Engineer: The target is a phosphopantetheine-binding protein from Nocardia: MAGIHEQLTALFVEDLRIERSRITPQTHLVADLGFDSLAFKITLSSIEARFAVKPPEQAAMECTTFDELALLVEECVRAQGVDRSVEPDAG

The starting design is an antibody Fv: VH: EVQLVESGGGVVQPGRSLRLSCAASEFTFSDHSMHWVRQAPGKGLEWVALIKSFAGLKYYADSVKGRFTISRDNSKNTLYLQMNSLRAEDTAVYYCARFKYGNSPSYRGMDVWGQGTTVTVSS VL: EIVMTQSPAFMSATPGDKVNISCKASQDIRSFRNWYQQKPGEAAIFIIQEITKLLPGISPRFSGSGYGTDFTLTINNIESEDAAYYFCLQSSPSSRTFGGGTKVEIK

Structure prediction before any mutation:
């Protein structure tokens, strides 16, 4: 099972058509990849489709690097799992 | 209207500690990165620290690394700056500021600032 | 560390003047370059983003330009209400650096 960084890399390559060689943890979303507001919105839609989470738009647009975006997605995935967890009582 | 109100400033001796607070209202505090910026008397602005809205990511100016700690409590809509080992050069008005993107793609900036709280470090 | 050198530190202008404030970054490393205005006793406000992009509600008398490491804030037809401290800012992935500021007075 691929980790969030690997899955997000696949999203960037497959959905955003970004060459894999341009994607490192330190890659700047705006300065290196040219992300604008539309690119962020498309990326968020793809994240929602692939990870079943909806990161806040402000938080996503505050991400500077690929690693920061991956960390945001990881946090959202973890929170989604916790929020939906219902433990049986005496079962 | 969006408001940021700083508190906790005062007069302290070098080497002492002080904790600043910034109370936020009228926006979703947990969605925004928050900054501390300071201004020494008669001088320009100096960025001090930021804390992102996610993953506990914190960044500091070199002048304060190891001495200052930025933190937030989203349940109280409050930003903090713990200032240890204070020096005379830390004397300044300390502002908190909200980070928000602008009205066009790729915009990022500190759009709302508090009124500031004054820290004076003197013997 | 990125150093922002801003000039002049102080200027005096007459209403109607065109005023230029210069900012030079020590290097251009994947950063955003912004301008802020701070009137006496007030918090700063954001006026120009990304060297040239005017924020909503800011007078079109303000404009920005620049290339490489050099960028300029221009105030056309300056008015008494423009008396303020002006700051450039650069933002890198893990830091922010303000220029030293320019105090503009109107005679």
């Amino acid at each position: 099972m691929a980790g969030i960084h690997e899955q997000l890399t696949a999203l960037f390559v497959e959905d955003l058509r970004i060459e894999r060689s341009r994607i490192t943890p330190q890659t700047h979303l705006v300065a290196d990849l040219g992300f604008d507001s539309l690119a962020f919105k498309i990326t968020l839609s793809s994240i929602e489709a692939r990870f079943a989470v909806k990161p806040p738009e402000q938080a996503a647009m505050e991400c500077t690097t690929f690693d920061e975006l991956a960390l945001l997605v990881e946090e959202c995935v973890r929170a989604q799992g916790v929020d939906r967890s219902v433990e049986p009582d005496a079962g | 209207e969006v408001q940021l109100v700083e508190s906790g400033g005062g007069v302290v001796q070098p080497g002492r500690s002080l904790r600043l607070s910034c109370a936020a209202s009228e926006f979703t505090f947990s969605d925004h990165s928050m900054h501390w910026v300071r201004q020494a008397p008669g001088k320009g602005l100096e960025w001090v620290a930021l804390i992102k809205s996610f993953a506990g990511l914190k960044y500091y100016a070199d002048s304060v690394k190891g001495r200052f700690t930025i933190s937030r409590d989203n349940s109280k809509n409050t930003l903090y700056l713990q200032m240890n080992s204070l020096r005379a050069e830390d004397t300044a008005v300390y502002y908190c500021a909200r980070f928000k993107y602008g009205n066009s793609p790729s915009y990022r900036g500190m759009d709302v600032w508090g009124q500031g709280t004054t820290v004076t470090v003197s013997s | 560390e990125i150093v922002m050198t801003q000039s002049p530190a102080f200027m005096s202008a007459t209403p109607g003047d065109k005023v230029n404030i210069s900012c030079k970054a020590s290097q251009d490393i994947r950063s955003f370059r912004n301008w802020y205005q701070q009137k006496p006793g007030e918090a700063a406000i954001f006026i120009i983003q990304e060297i040239t992009k005017l924020l909503p509600g800011i007078s079109p008398r303000f404009s920005g330009s620049g290339y490489g490491t050099d960028f300029t804030l221009t105030i056309n037809n300056i008015e008494s209400e423009d008396a303020a401290y002006y700051f450039c800012l650069q933002s890198s992935p893990s830091s922010r650096t303000f220029g030293g500021g320019t105090k503009v007075e109107i005679k």

How does it sit on the target?

Analyst: Every structure and binding change here comes from a model's prediction of the interface, with nothing measured. Numbering is sequential along each chain. Binder residues carry HC or LC, for heavy or light chain, and all others are the target's.

CDR-H2 makes much of the contact. HC Lys52 forms a salt bridge with Glu68 and hydrogen bonds with Thr64 and the Glu62 backbone. HC Phe54 rests against Cys63, Glu68 and Leu72, while the HC Ala55 backbone bonds to Glu75. HC Ser33 and HC Ser53 bond to Glu62, and HC Tyr101 lies against Met61. The light chain meets the stretch from His28 to Asp32, as well as Thr64.

Engineer: What happens with tryptophan in place of HC Tyr59, in CDR-H2?

Analyst: It is predicted to be tolerated, without a gain, so the starting design stays. The tyrosine hydrogen-bonds to Glu68, whereas tryptophan only grazes it. That bond seems dispensable, perhaps because Glu68 also pairs with HC Lys52.

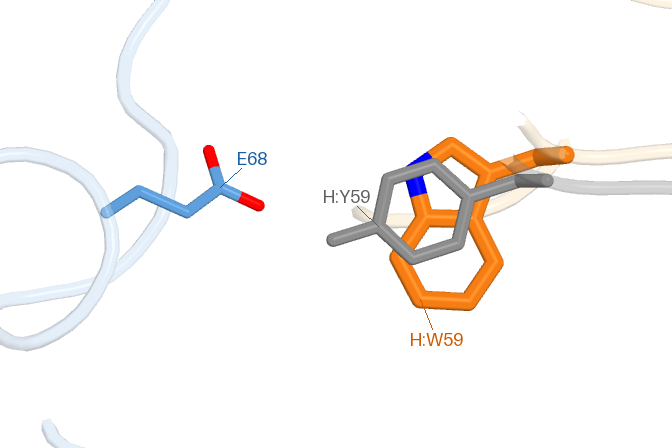
Tryptophan in place of HC Tyr59 beside Glu68, with the old side chain gray, the new one orange and the target blue. Here and below, any dashes link polar atoms that lie close in one sampled model; the text counts only contacts that most of the models share.

Engineer: And isoleucine in place of HC Phe54?

Analyst: Computed binding goes down. The ring lies against Cys63, Glu68 and Leu72, and with isoleucine the binder cannot be placed reliably. Both are hydrophobic, so the ring's size or flat shape probably matters.

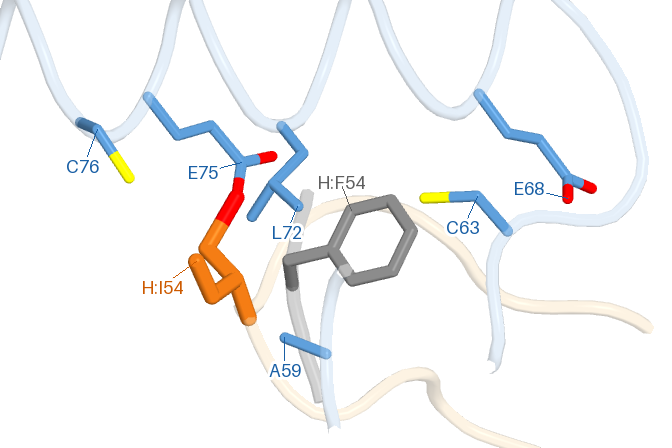
Isoleucine in place of HC Phe54, near Cys63, Glu68 and Leu72.

Engineer: How about isoleucine in place of HC Lys52, with aspartate in place of HC Phe99 and tyrosine in place of HC Arg108 in CDR-H3?

Analyst: That design comes out far behind in the prediction, with no dependable bound arrangement. The original CDR-H3 residues only skim the target, but the lysine makes a salt bridge and hydrogen bonds that isoleucine cannot. Their loss is a plausible cause, though it is not isolated.

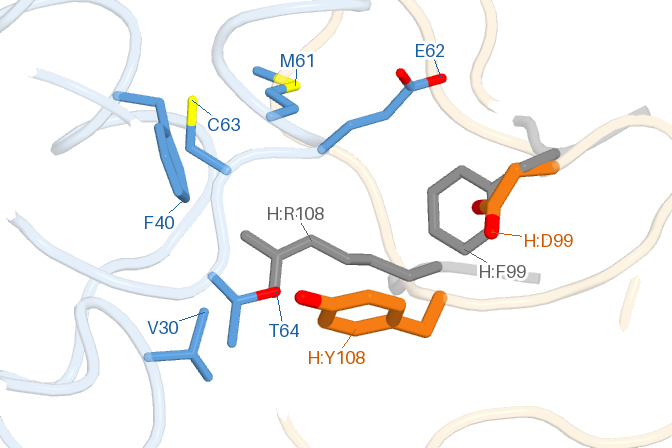
Tyrosine in place of HC Arg108 and aspartate in place of HC Phe99, overlaid on the earlier pose near Val30, Phe40 and Glu62.

Engineer: What about asparagine in place of HC Ser33, tyrosine in place of HC Lys100 and phenylalanine in place of HC Tyr101?

Analyst: Computed binding is about level, so these are not kept. The binder shifts. Asparagine still bonds to Glu62, the new tyrosine leans on Gln58, which lysine hardly reaches, and phenylalanine keeps Met61 while adding Ser37, Lys41, Glu57 and a backbone bond to Gln58. Glu62 gains a salt bridge with LC Arg96 but loses its bond to HC Ser53. The gains and losses may cancel.

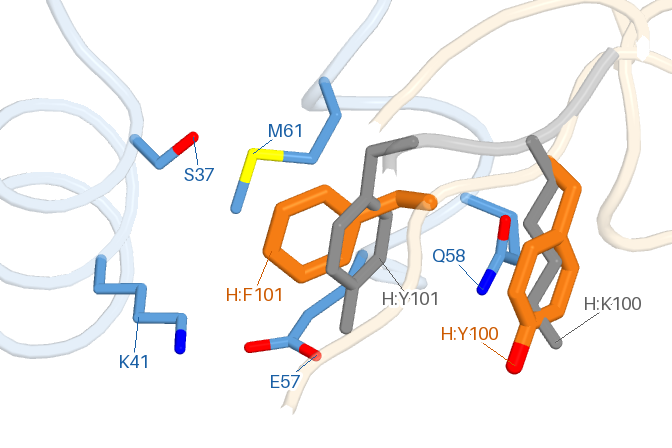
Phenylalanine in place of HC Tyr101 and tyrosine in place of HC Lys100 near Gln58 and Met61, with the old binder overlaid on the new pose.

Engineer: Suppose we have alanine in place of HC Asp31, leucine in place of HC Lys100 and aspartate in place of LC Ser94.

Analyst: Together they are predicted to strengthen binding, and this becomes the current lead. In CDR-H1, alanine only brushes the target, as aspartate does. Leucine gives up a faint touch on Gln58, LC position 94 has no stable contact either way, and HC His32 stops resting on Gln58. These contacts don't explain the gain, although removing a negative charge near Glu62 might help.

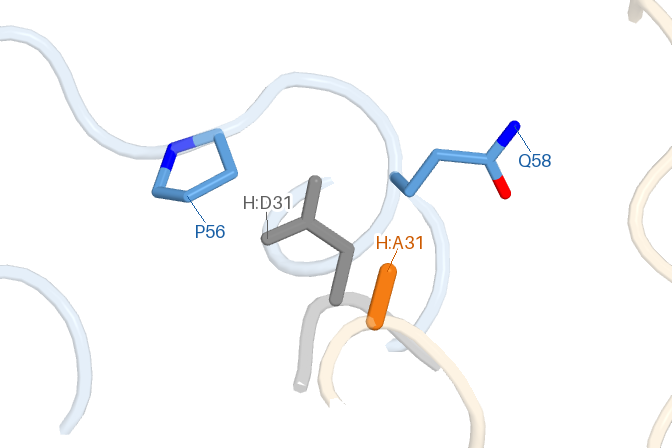
Alanine in place of HC Asp31, near Pro56 and Gln58.

Engineer: On that lead, what does glycine in place of LC Arg30 do?

Analyst: Predicted binding hardly moves, and the lead stands. This CDR-L1 arginine touches the target's Ala31 and forms a salt bridge with Asp32. Glycine does neither, and LC Pro93 also leaves Thr65, which suggests this edge contributes little.

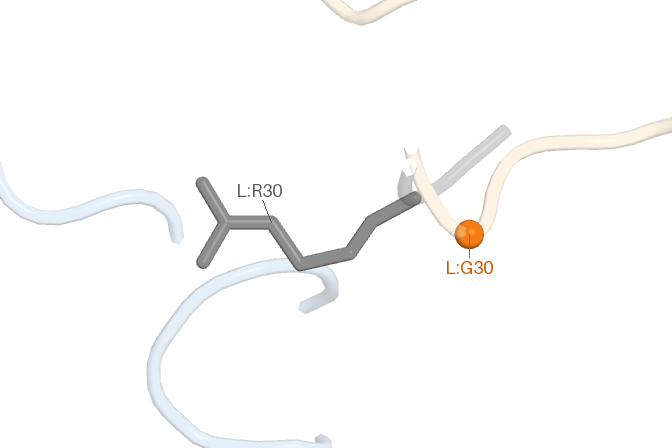
Glycine in place of LC Arg30, with the old binder overlaid on the new pose and no target residue near enough to show.

Engineer: And glycine in place of HC Ser33, serine in place of HC Lys52 and valine in place of HC Pro105?

Analyst: Computed binding goes down sharply, and the binder's placement becomes uncertain. In the lead, HC Ser33 sits against Glu62, HC Lys52 links Glu62 and Glu68, and HC Pro105 meets Phe40. Serine is short and uncharged, and the other changes may loosen their loops, so any of them could contribute.

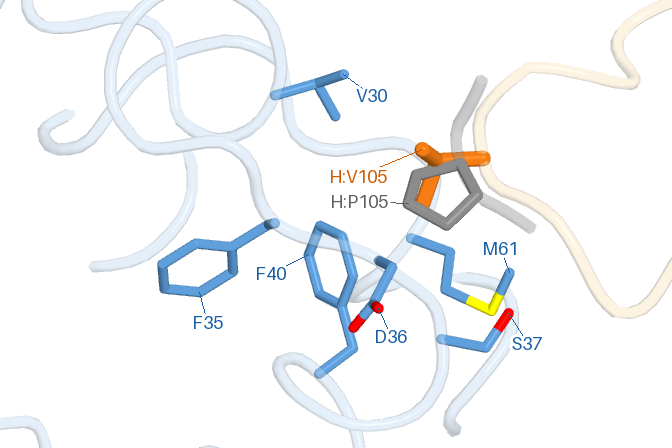
Valine in place of HC Pro105, near Val30, Asp36 and Phe40.

Engineer: What comes of glutamine in place of HC Ala31, tryptophan in place of HC Tyr59 and tyrosine in place of LC Phe32?

Analyst: The set is predicted to be advantageous, and all three enter the current lead. Glutamine, longer than alanine, settles against Pro56. Tryptophan again gives up the Glu68 hydrogen bond, and tyrosine meets Val30 more lightly than phenylalanine does. The Pro56 contact is a possible source of the gain, but no single change can take the credit.

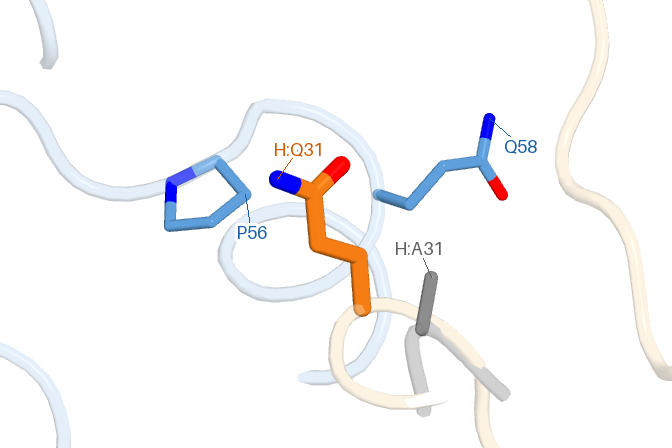
Glutamine in place of HC Ala31, near Pro56 and Gln58.

Engineer: How does asparagine in place of HC Arg108 fare?

Analyst: It comes out ahead in the prediction and is carried forward in the current lead. Neither residue has a lasting contact with the target, so the reason is unclear. A smaller, neutral side chain may let CDR-H3 settle differently.

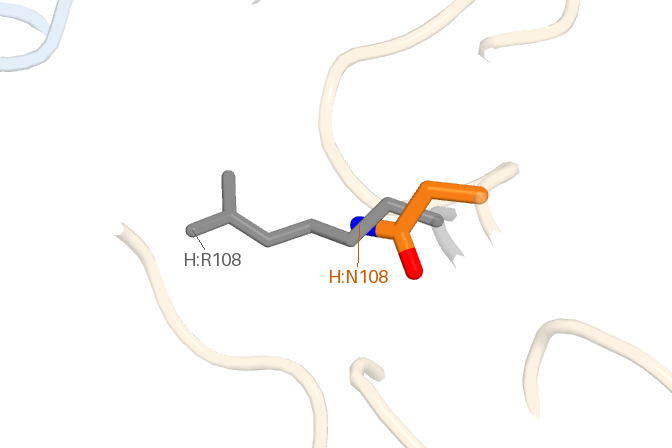
Asparagine in place of HC Arg108, with no target residue near enough to show.

Engineer: What about phenylalanine in place of HC Ala55, in CDR-H2?

Analyst: It is predicted to weaken binding greatly. Alanine fits against Leu71 while its backbone bonds to Glu75. Phenylalanine touches both but loses that bond. The lead's bonds from HC Asn103 to Ser37 and LC Asp94 to Thr64 also go, although HC Ser104 now meets Ser37. Extra bulk against this helix may unsettle the wider interface.

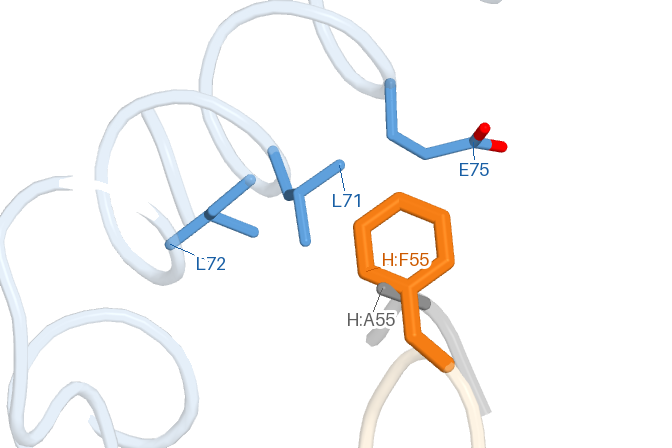
Phenylalanine in place of HC Ala55, near Leu71, Leu72 and Glu75.

Engineer: And tyrosine in place of HC Ala55, with tryptophan in place of HC Tyr101 and leucine in place of HC Gly102?

Analyst: This falls far behind the current lead in the prediction. The Glu75 bond survives, and tryptophan preserves the contacts with Gln58, Met61 and Glu62, while leucine loses glycine's light touch on Met61. The Ser37 and Thr64 bonds vanish again. That fits a problem with bulk at HC position 55, though the other changes may share the blame.

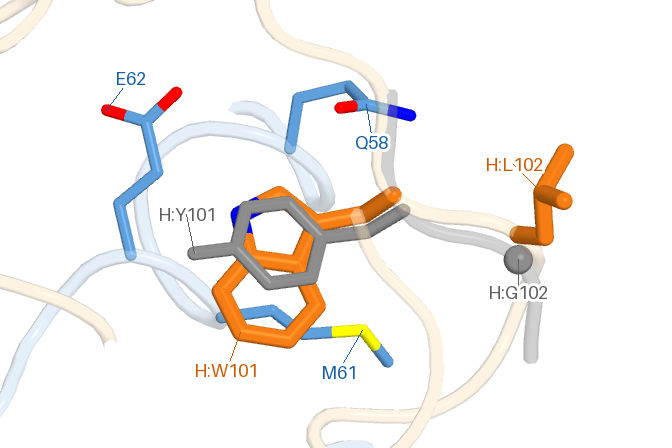
Tryptophan in place of HC Tyr101 and leucine in place of HC Gly102, near Gln58, Met61 and Glu62.

Engineer: What does arginine in place of HC Tyr101 do?

Analyst: It is predicted to be very damaging. Arginine still lies along Gln58 and Met61, but lacks the backbone bond to Gln58 and the contact with Glu62. That glutamate also loses packing with HC Ser33 and HC Lys52 and its bond to the HC Ser53 backbone, while gaining a bond to HC Ser33. A flexible, charged chain seems a poor substitute for the ring.

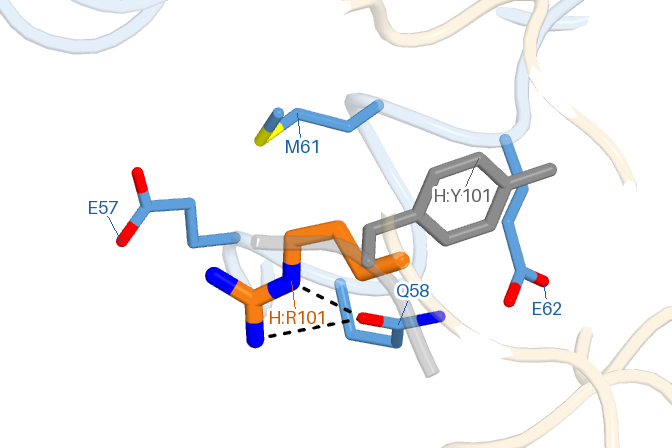
Arginine in place of HC Tyr101, near Glu57, Gln58, Met61 and Glu62.

Engineer: And histidine in place of HC Tyr101?

Analyst: Computed binding drops steeply here too. Histidine rests only on Gln58, without the backbone bond or the contacts with Met61 and Glu62. Its smaller, more polar ring probably cannot cover this helix as tyrosine or phenylalanine can.

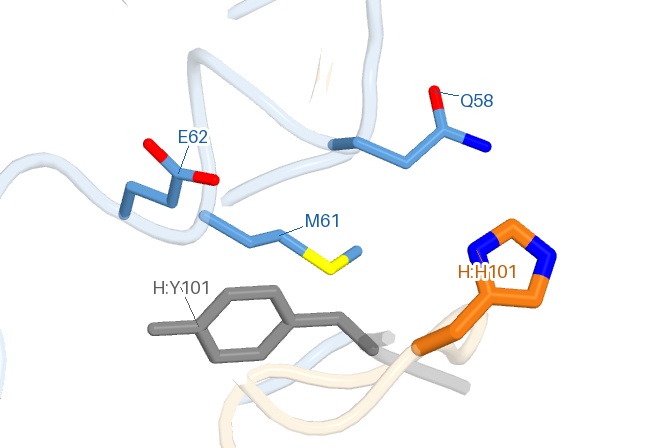
Histidine in place of HC Tyr101, near Gln58, Met61 and Glu62.

Engineer: How about aspartate in place of HC Lys52, isoleucine in place of HC Gly102 and glutamate in place of LC Asp94?

Analyst: The combination is predicted to weaken binding severely, and no trustworthy complex emerges. In the lead, lysine ties together Glu62, Thr64 and Glu68, glycine skims Met61, and LC Asp94 bonds to Thr64 close to Glu68. Turning the lysine into an acid likely brings repulsion among these negative charges, though its share cannot be separated.

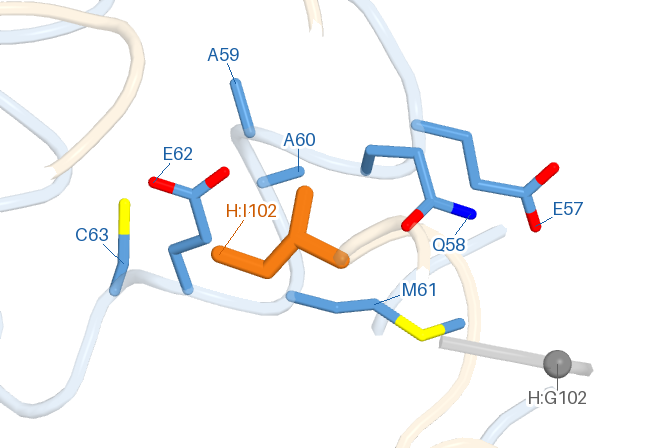
Isoleucine in place of HC Gly102, overlaid on the earlier pose beside Glu57 through Cys63.

Engineer: What happens with tyrosine in place of HC Ser33, tryptophan in place of HC Leu100 and lysine in place of HC Asn103?

Analyst: Computed binding goes far down, leaving the new contacts uncertain. In the lead, serine sits snugly against Glu62, leucine grazes Gln58 and the asparagine backbone bonds to Ser37. Every replacement is larger, so crowding is a reasonable guess.

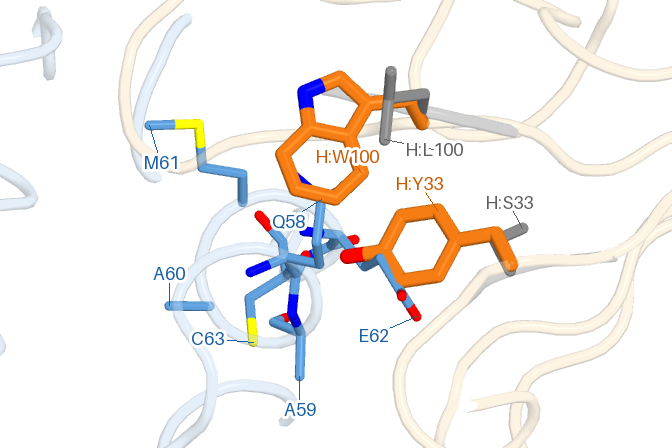
Tyrosine in place of HC Ser33 and tryptophan in place of HC Leu100, overlaid on the earlier pose beside Gln58 through Cys63.

Engineer: And leucine in place of HC Lys52, arginine in place of HC Asn103 and serine in place of LC Arg30?

Analyst: These are predicted to be highly damaging, with no clear way of docking. LC Arg30 scarcely reaches the target in the lead, making it an unlikely cause. Leucine cannot supply the lysine's polar bonds, and the new arginine may disturb the backbone bond to Ser37. Either could account for the loss.

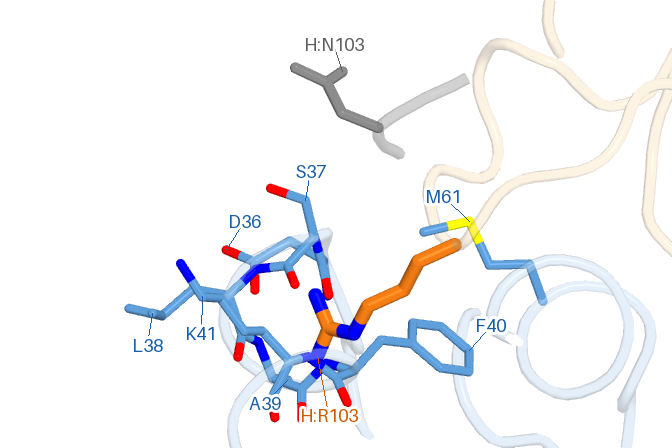
Arginine in place of HC Asn103, overlaid on the earlier pose near Asp36, Ser37, Phe40 and Lys41.

Engineer: What about histidine in place of HC Phe54?

Analyst: It comes out far behind in the prediction. In the lead, phenylalanine nestles among Ala59, Cys63, Glu68, Leu71 and Leu72. Histidine keeps Leu72 and bonds to the Glu68 backbone but loses the other packing, and LC Asp94 lets go of Thr64. A new hydrogen bond apparently cannot make up for filling this largely nonpolar patch.

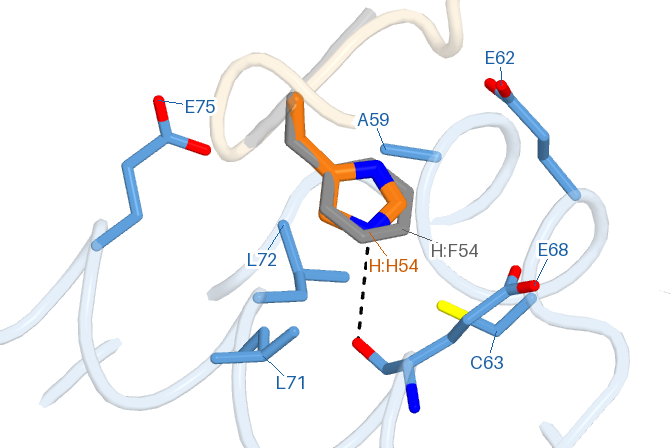
Histidine in place of HC Phe54, near Ala59, Cys63, Glu68, Leu71 and Leu72.

Engineer: Which design is best overall?

Analyst: The lead that gains asparagine in place of HC Arg108: VH: EVQLVESGGGVVQPGRSLRLSCAASEFTFSQHSMHWVRQAPGKGLEWVALIKSFAGLKWYADSVKGRFTISRDNSKNTLYLQMNSLRAEDTAVYYCARFLYGNSPSYNGMDVWGQGTTVTVSS VL: EIVMTQSPAFMSATPGDKVNISCKASQDIRSYRNWYQQKPGEAAIFIIQEITKLLPGISPRFSGSGYGTDFTLTINNIESEDAAYYFCLQSSPDSRTFGGGTKVEIK

It also carries HC Gln31, HC Trp59, HC Leu100, LC Tyr32 and LC Asp94. Its computed binding is far above the starting design's, and its interface is modelled with confidence.

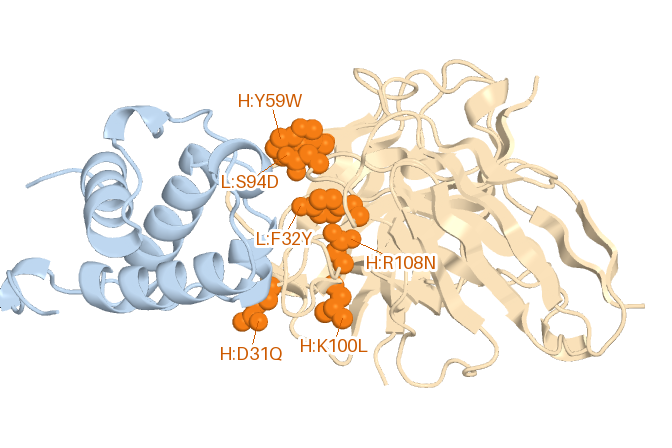
The whole final complex, with the target pale blue, the binder pale orange and side chains that differ from the start as orange spheres.

Engineer: So what does this target want from a binder?

Analyst: The predictions favor a heavy-chain core gathered around Glu62 and Glu68. They point to a long, positive side chain at HC 52, although that lysine is only ever replaced alongside other residues. Single changes support a nonpolar aromatic ring at HC 54, a small residue at HC 55 and tyrosine at HC 101 against Met61, where phenylalanine is tolerated in one combination. Serines at HC 33 and HC 53 bond to Glu62, while HC Asn103 and HC Pro105 reach Ser37 and Phe40.

The predicted gains come from changes around that core, and the starting polar contacts of HC Tyr59 and LC Arg30 appear expendable. The predictions argue against removing or reversing the charge at HC 52, putting isoleucine or histidine at HC 54, adding bulk at HC 55, and using arginine or histidine at HC 101.